The target was a tetratricopeptide (TPR) repeat protein from Armatimonas.

Target sequence: MEFASWWGMMQLFHRPQPRVTVAQLLSWAEAQVARGVPRQAICQEWLQQHRCAGTPDLKSIYEQAERQLFGEMVARDLRGSELEKMRRTDEAIAEYEAIVADGFLGAHPYERLQALYLARGDYDSALRVSQARVRTLSLIRPPTPPSWDETPPLRLVAING

Starting minibinder: GKAARIALKILLKLEKRTREKIKKLKKEHKRLVKEGKPENKKRKRGLALIIASDKKLLKVILRNIKLQIKQAIKDDEEKRKTGKPTN

A model of the two together, with the target as the first chain:
């Protein structure tokens, strides 16, 4: 995991300065996810690149890419919530589990999974979900404090939801 | 700035919810211990492990709260030096 994240960052920084597009970042992200990199880890790297970017255009590119990738996890969380309302509980669990595997930072899927598994008496799965959340939150690096503007990410709202 | 204040409010809410969840789990675990039934041995162990894991979660949340407070202090210092707002 650490080498994959470091390797990805080195690829972005050491290339001659071609124009980077949102589509190229999202395509690259799909390749990293296929290799086992959690989507949330990619979002955290792009937030760092956004903070450190030297031009407004580059900042905007990383912001848009991060927003789209994070939005995919949020959409899945909302879909899980809708499935629960329909009493399609196994399908809701599958949606929440997929975004837990993505390393999603929002609290909602973890809390819903724990409640659902505890209600079923599945203590092993409830424990696994709790441990996954501890691991995910432990991997968040403290923000490097650039002195320029940062847009609050939608993830803070999703965490509260 | 504003982003740090929003993050801090969310983290404090999560801290409170996590403490309440641990309290509920501890109450159920104590109840099973008091009953002393052998058929509850696996449930008691499972709850004890979940409680330990959620205590680790609380520790991580508290660490993040401390980091957000440090960032807010740093943002105020930067604003005072440059006159520019921070988020």
């Amino acid at each position: 995991m650490e080498f994959a994240s470091w390797w990805g960052m080195m690829q972005l920084f050491h290339r001659p300065q071609p124009r980077v597009t949102v589509a190229q970042l999202l395509s690259w992200a799909e390749a990293q996810v296929a290799r086992g990199v959690p989507r949330q880890a990619i979002c955290q790297e792009w937030l760092q690149q956004h903070r450190c970017a030297g031009t407004p255009d580059l900042k905007s590119i990383y912001e848009q890419a991060e927003r789209q990738l994070f939005g995919e996890m949020v959409a899945r969380d909302l879909r899980g919530s809708e499935l629960e309302k329909m009493r399609r509980t196994d399908e809701a669990i599958a949606e929440y589990e997929a975004i837990v595997a993505d390393g999603f930072l929002g609290a909602h899927p973890y809390e819903r999974l724990q409640a659902l598994y505890l209600a079923r008496g599945d203590y092993d799965s409830a424990l696994r979900v709790s441990q996954a959340r501890v691991r995910t939150l432990s991997l968040i690096r403290p923000p490097t404090p650039p002195s320029w503007d940062e847009t609050p990410p939608l993830r803070l709202v999703a965490i509260n939801g | 700035g504003k982003a740090a204040r929003i993050a801090l409010k969310i983290l404090l809410k999560l801290e409170k919810r996590t403490r309440e969840k641990i309290k509920k789990l501890k109450k159920e675990h104590k109840r099973l211990v008091k009953e002393g039934k052998p058929e509850n041995k696996k449930r008691k162990r499972g709850l004890a492990l979940i409680i330990a894991s959620d205590k680790k979660l609380l520790k991580v949340i508290l660490r993040n709260i401390k980091l957000q407070i440090k960032q807010a202090i740093k943002d105020d210092e930067e604003k005072r030096k440059t006159g520019k707002p921070t988020n």

All structures and outcomes described here were computed, not measured by experiment.

The first round, Ala3 to Ile in the binder's first helix, gave a predicted regression from the starting baseline. Ala3 had grazed target Leu156, whereas isoleucine found no steady partner. The added hydrophobic bulk thus bought no packing, and alanine was kept.

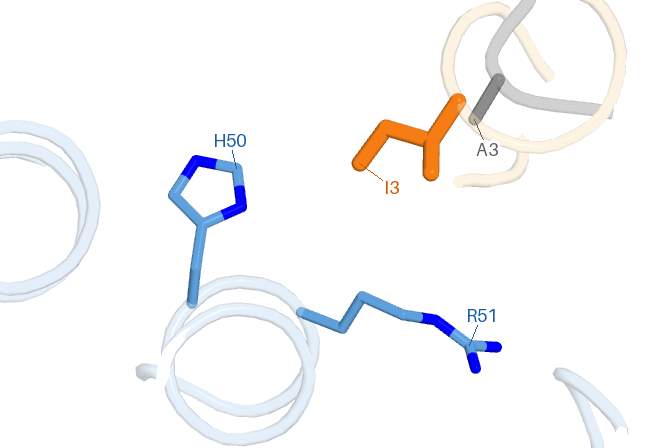
Ala3 to Ile near target His50 and Arg51, with the old binder laid onto the new pose, the old side chain gray, the new one orange and target residues blue. These views use one predicted model apiece and draw its polar contacts as dashes; the text goes by what most predictions agree on, which may be fewer bonds.

With Leu25 to Trp, Arg43 to Trp and Lys74 to Leu, the binder was predicted to grip the target far worse. Leu25 had brushed target Leu118, Arg43 had both hydrogen-bonded to and rested against target Tyr123, and Lys74 had made no lasting contact. The variant could not be placed reliably. Two bulky indole rings may have crowded this end of the site, but no swap could be blamed individually.

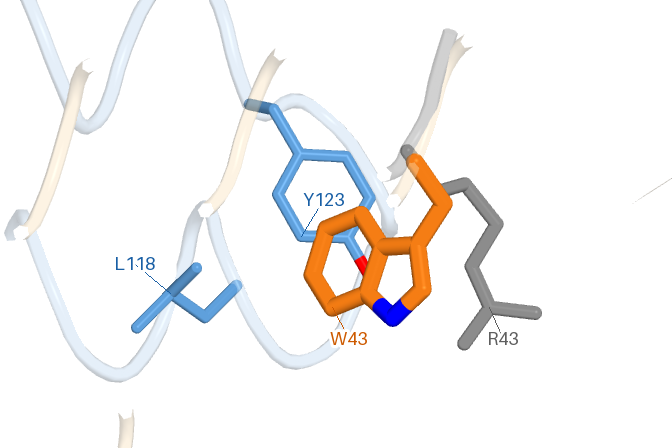
Arg43 to Trp beside target Leu118 and Tyr123, with the variant laid onto the earlier pose.

The form carrying Asp54 to Leu, Leu57 to Asp and Gln71 to Met was predicted to grip far less tightly. On the binder's second helix, Asp54 had hydrogen-bonded to target Ser130 and Leu57 had lain against target Arg133 and Val134, while Gln71 had no steady partner. No dependable pose emerged. Exchanging the polar and hydrophobic positions plausibly removed a hydrogen bond while pushing a charge against nonpolar surface.

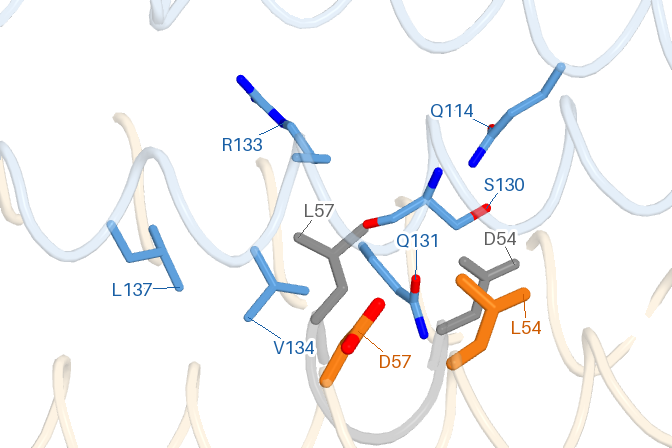
Leu57 to Asp and Asp54 to Leu among target Gln114, Ser130, Gln131, Arg133, Val134 and Leu137.

Round four, Gln71 to Tyr, gave a predicted improvement on the baseline. Where glutamine had made no lasting contact, tyrosine reached from the far end of the second helix to target Trp148. Aromatic rings offer each other broad surfaces to bury, which probably accounted for the gain. The swap was carried forward.

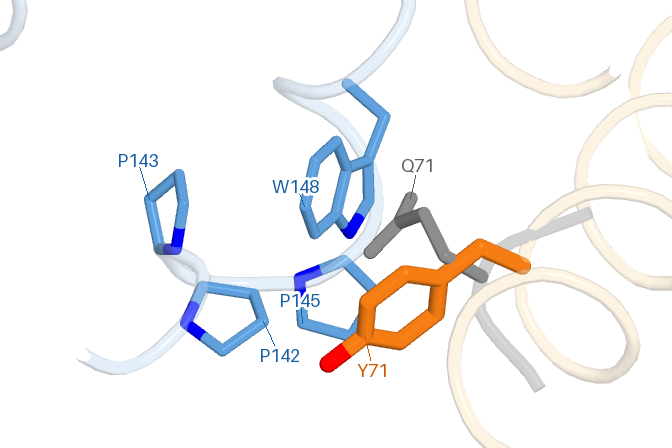
Gln71 to Tyr with target Pro142, Pro143, Pro145 and Trp148.

With Asn64 to Leu, the binder gripped the target better in the model. Asn64, on the second helix, had lacked a steady partner, but leucine settled against Ile140 in a target loop, and binder Ile10 gained contact with target Val157. A branched hydrocarbon seemed to suit the neighbouring isoleucine better than a polar amide did. Leu64 joined Tyr71 in the baseline.

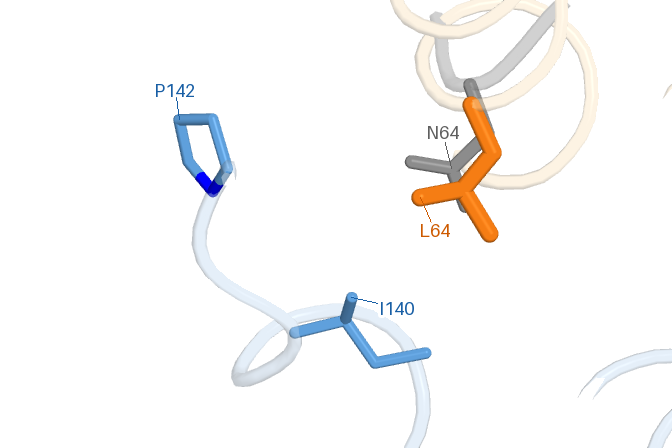
Asn64 to Leu beside target Ile140 and Pro142.

The form with Ile10 to Asn, Arg17 to Lys and Asp54 to Ala was expected to grip far less tightly. Ile10 had lain against target Val157 and Asn160. Arg17 had formed a salt bridge with target Glu111 and a hydrogen bond to the backbone of target Asn160, and Asp54 had hydrogen-bonded to target Gln114 and Ser130. The binder shifted, and none of the replacements held a steady contact, even though lysine preserved the positive charge. Losing anchors on both helices at once probably caused the decline.

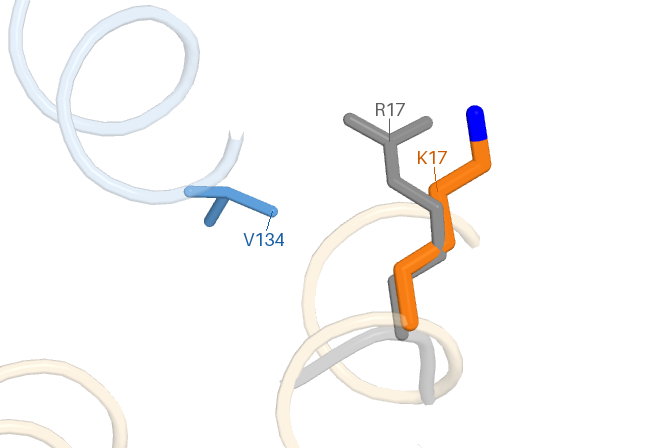
Arg17 to Lys with target Val134, the old binder laid onto the new pose.

Round seven, Arg43 to Lys, brought essentially no predicted change from the baseline. Both side chains leaned on target Tyr123, suggesting that either long, flexible, positively charged residue could serve beside this ring. Arginine stayed.

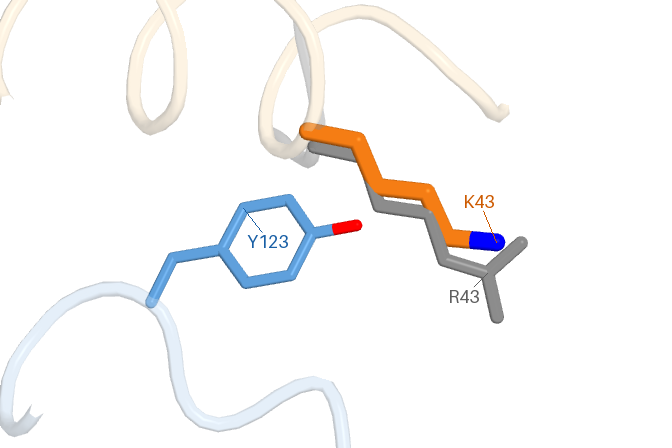
Arg43 to Lys beside target Tyr123.

With Val60 to Met, the binder was predicted to grip about the same. Valine, in the middle of the second helix, had contacted target Leu137, and methionine extended this to target Val134 and Ser138. Binder Ala7, Ile10 and Leu11 also picked up target Glu150, Leu154 and Pro153, respectively. The contacts did not explain why this wider footprint brought no benefit, and valine was retained.

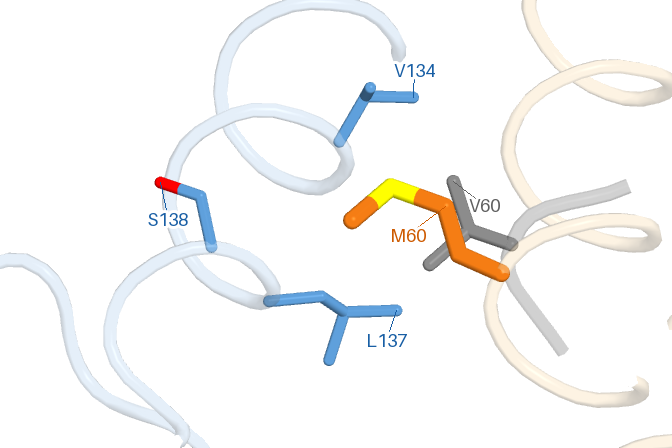
Val60 to Met with target Val134, Leu137 and Ser138.

The form bearing Ala7 to Thr, Lys56 to Met and Leu64 to Met gripped far less tightly in the prediction. Binder position 7 had no steady partner before or after, and position 56 stayed against target Val134. Met64, however, only skimmed target Leu137 and Ile140, where leucine had sat against Ile140. The pose moved, and binder Ile10 lost target Val157. Both contacts gained in round five were thus eroded, although the combined swaps left the cause uncertain.

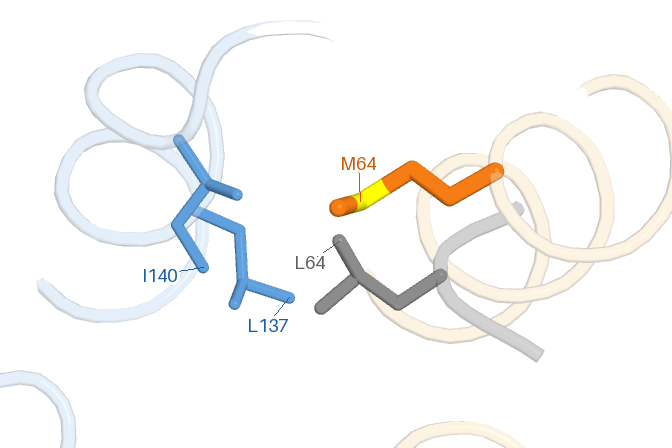
Leu64 to Met near target Leu137 and Ile140.

Round ten, combining Lys13 to Tyr, Gly46 to Glu and Asp75 to Leu, gave a large predicted regression from the baseline. Lys13 and Asp75 had not engaged the target steadily, while Gly46 had lightly touched target Tyr123. The variant had no trustworthy placement. A charged side chain may not have fitted where glycine had left room, but that swap was never tested alone.

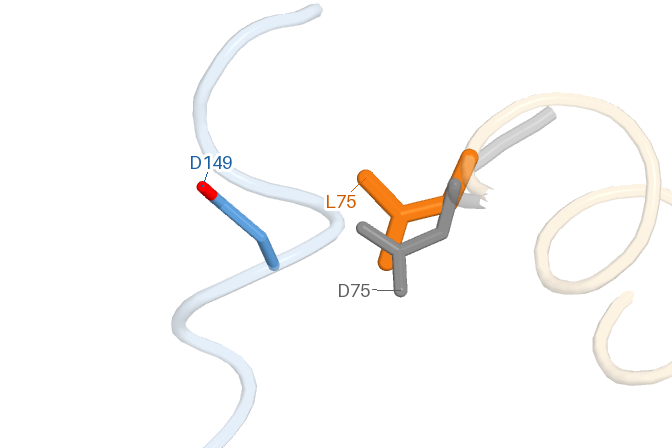
Asp75 to Leu near target Asp149, with the variant laid onto the earlier pose.

With Asp54 to His, the binder was computed to grip the target worse. Aspartate had hydrogen-bonded to both target Gln114 and Ser130, whereas histidine kept only the bond to Gln114. Binder Lys21 also lost its hydrogen bond and packing with that glutamine, and binder Ile50 parted from target Tyr123. The compact carboxylate appeared to fit this polar patch better than a ring did, in keeping with the declines of the combinations that put leucine or alanine here.

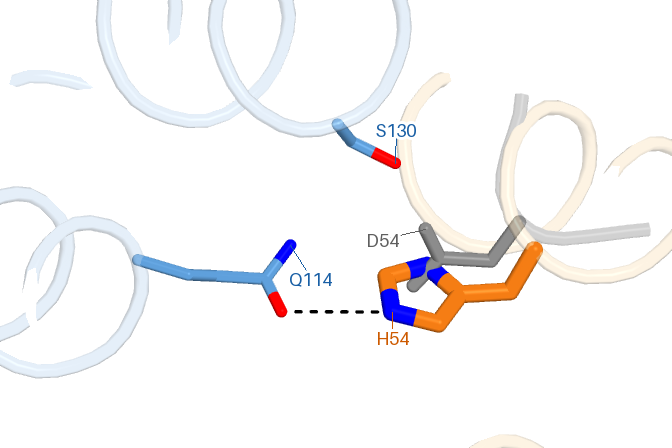
Asp54 to His with target Gln114 and Ser130.

The Leu49 to Phe form of the binder was predicted to grip far less tightly. Leucine, on the second helix, had rested against target Leu127, and with phenylalanine the complex could no longer be modelled with confidence. Since this lone swap preserved hydrophobic character, the likely problem was the size and shape of the rigid ring.

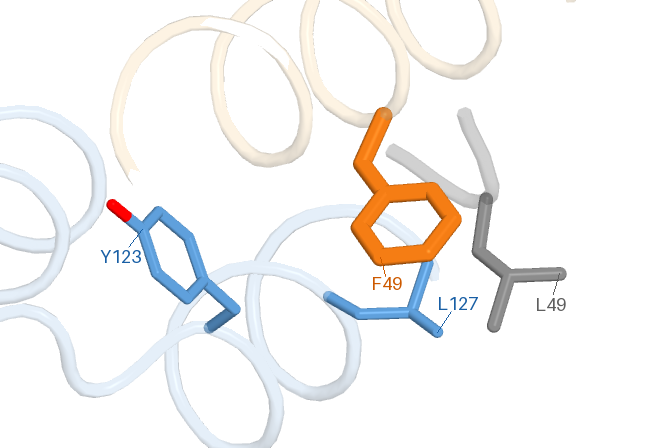
Leu49 to Phe beside target Tyr123 and Leu127.

Round thirteen, comprising Ile50 to Phe, Ser53 to Leu and Tyr71 to Asn, produced a large computed regression from the baseline. Ile50 had nestled among target Tyr123, Ala126 and Leu127, Ser53 had hydrogen-bonded to target Ser130, and Tyr71 had met target Trp148. No reliable arrangement was found for the variant. Enlarging two residues facing the target helix, and losing a hydroxyl in the process, may have prevented a close approach, though the share of each swap remained unknown.

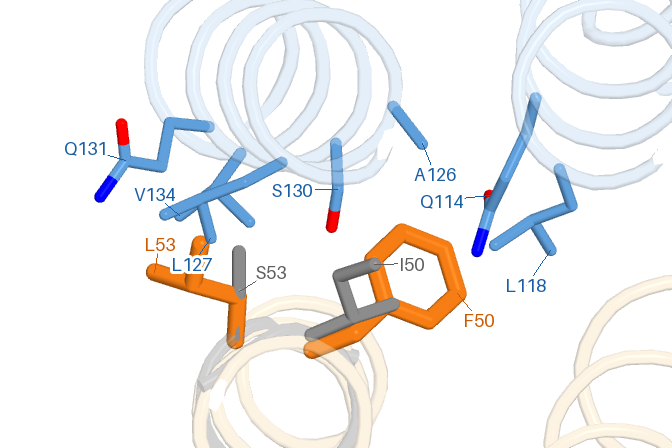
Ile50 to Phe and Ser53 to Leu, laid onto the earlier pose, among target Gln114, Leu118, Ala126, Leu127, Ser130, Gln131 and Val134.

With Leu47 to Phe, the binder's modelled grip stayed about the same. Leucine had contacted target Tyr123, and phenylalanine reached target Leu118 as well. Elsewhere, binder Ile10 gained target Leu154 and binder Arg43 formed a hydrogen bond to target Tyr123, but binder Lys21 and Ile50 lost their packing against target Gln114 and Tyr123, respectively. Gains and losses apparently cancelled, and leucine remained.

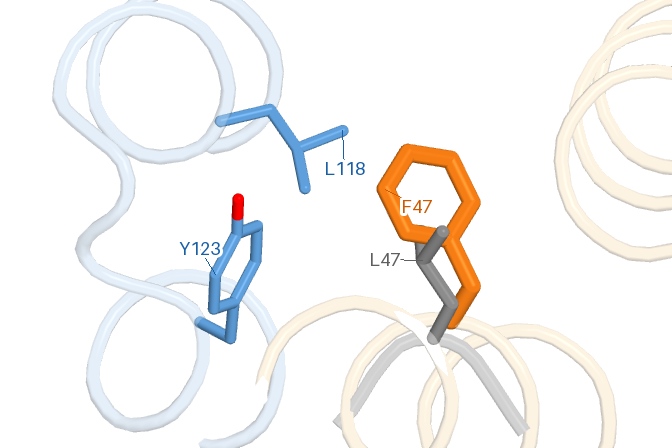
Leu47 to Phe with target Leu118 and Tyr123.

The form with Leu14 to Trp, Tyr71 to Gln and Ala72 to Val was predicted to grip more tightly. Leu14, on the first helix, had only grazed target Ala107, Glu111, Arg133 and Asn160. Tryptophan packed against target Ala107, Leu137, Leu156 and Ile159, a hydrophobic group drawn from separate helices. The restored Gln71 gave up target Trp148 and merely brushed target Glu150, while binder position 72 had no steady partner in either form.

Binder Ile6 and Leu57 also gained packing against target Val157 and Val134, respectively, and binder Arg43 hydrogen-bonded to target Tyr123. An indole filling space that leucine had left open was a plausible explanation, but no variant isolated it. All three swaps entered the baseline.

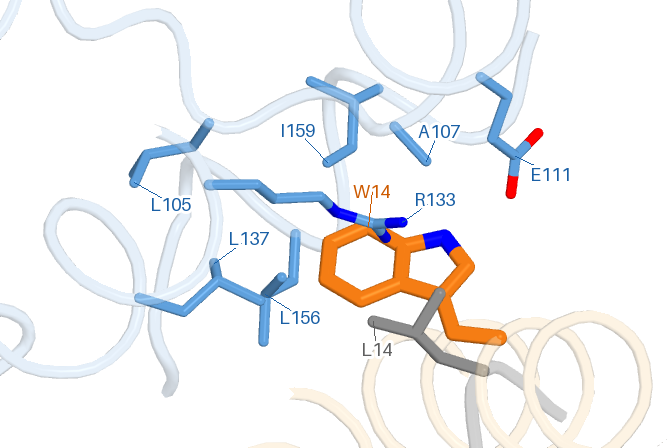
Leu14 to Trp among target Leu105, Ala107, Glu111, Arg133, Leu137, Leu156 and Ile159.

Round sixteen, Lys21 to Leu, brought no appreciable predicted change from the baseline. This first-helix lysine had hydrogen-bonded to target Gln114 but also sat near the like charge of target Arg133. Leucine made only glancing contact with the glutamine. Relief from repulsion may have offset the lost hydrogen bond, and lysine was kept.

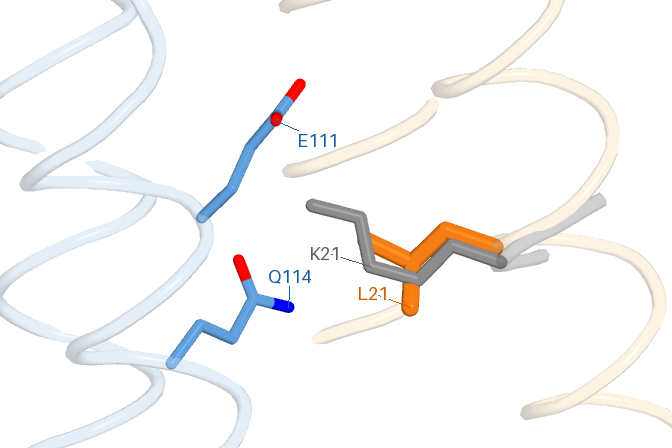
Lys21 to Leu near target Glu111 and Gln114.

With Ala3 to Glu, the binder was expected to grip about the same. In this baseline Ala3 lay against target Pro152, whereas glutamate held no steady contact. Binder Ile6 and Ile10 lost target Val157 and Asn160, respectively, and binder Arg43 lost its hydrogen bond to target Tyr123. The contacts did not reveal why these losses were tolerated. The swap was not adopted.

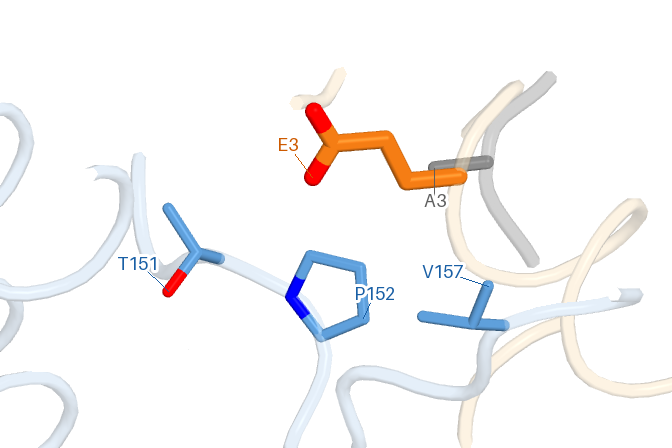
Ala3 to Glu with target Thr151, Pro152 and Val157.

The best design overall came from round fifteen. It was predicted to be far better than the start, and its interface was modelled with confidence. Because position 71 had returned to glutamine, its net swaps were Leu14 to Trp, Asn64 to Leu and Ala72 to Val.

Final sequence: GKAARIALKILLKWEKRTREKIKKLKKEHKRLVKEGKPENKKRKRGLALIIASDKKLLKVILRLIKLQIKQVIKDDEEKRKTGKPTN

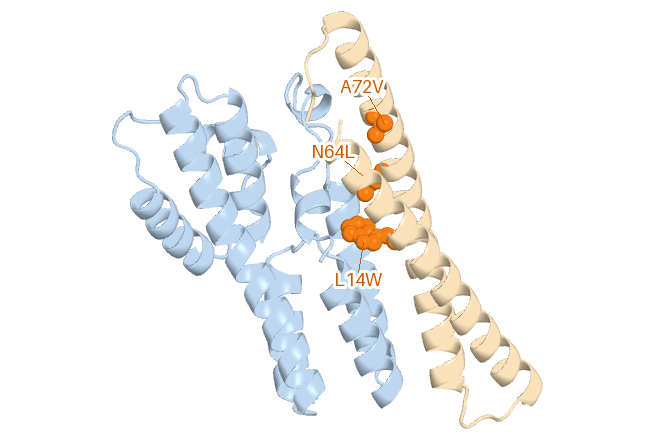
The whole final complex, with the target pale blue, the binder pale orange and side chains that differ from the start as orange spheres.

Taken together, the predictions favored a binder that met this target with two helices, each combining fitted hydrophobic side chains with a few polar anchors. On the first helix, they favored aliphatic residues at positions 6, 10 and 11 against the stretch around target Leu156 and Val157, and an arginine at 17 paired with target Glu111. The best design also placed a large aromatic at 14 among target Ala107, Leu137, Leu156 and Ile159, although its benefit was seen only alongside other swaps.

On the second helix, the predictions favored aliphatic side chains at 49 and 50 around target Leu127, at 57 and 60 along target Val134 and Leu137, and at 64, where leucine against target Ile140 helped on its own. Within this run, the small polar Ser53 and Asp54 of the binder supplied hydrogen bonds to target Ser130. Tyrosine at 71 helped as a single swap that reached target Trp148, but the best design did without it. Glutamate at 3, leucine at 21, lysine at 43, phenylalanine at 47 and methionine at 60 were each tolerated without gain.

The predictions most directly disfavored phenylalanine at binder position 49, histidine at 54 and isoleucine at 3. Less certainly, since the swaps came in groups, they argued against tryptophan at 25 and 43, added bulk at 46, 50 and 53, a negative charge at 57, methionine at 64, and giving up the contacts at 10, 17 and 54 together.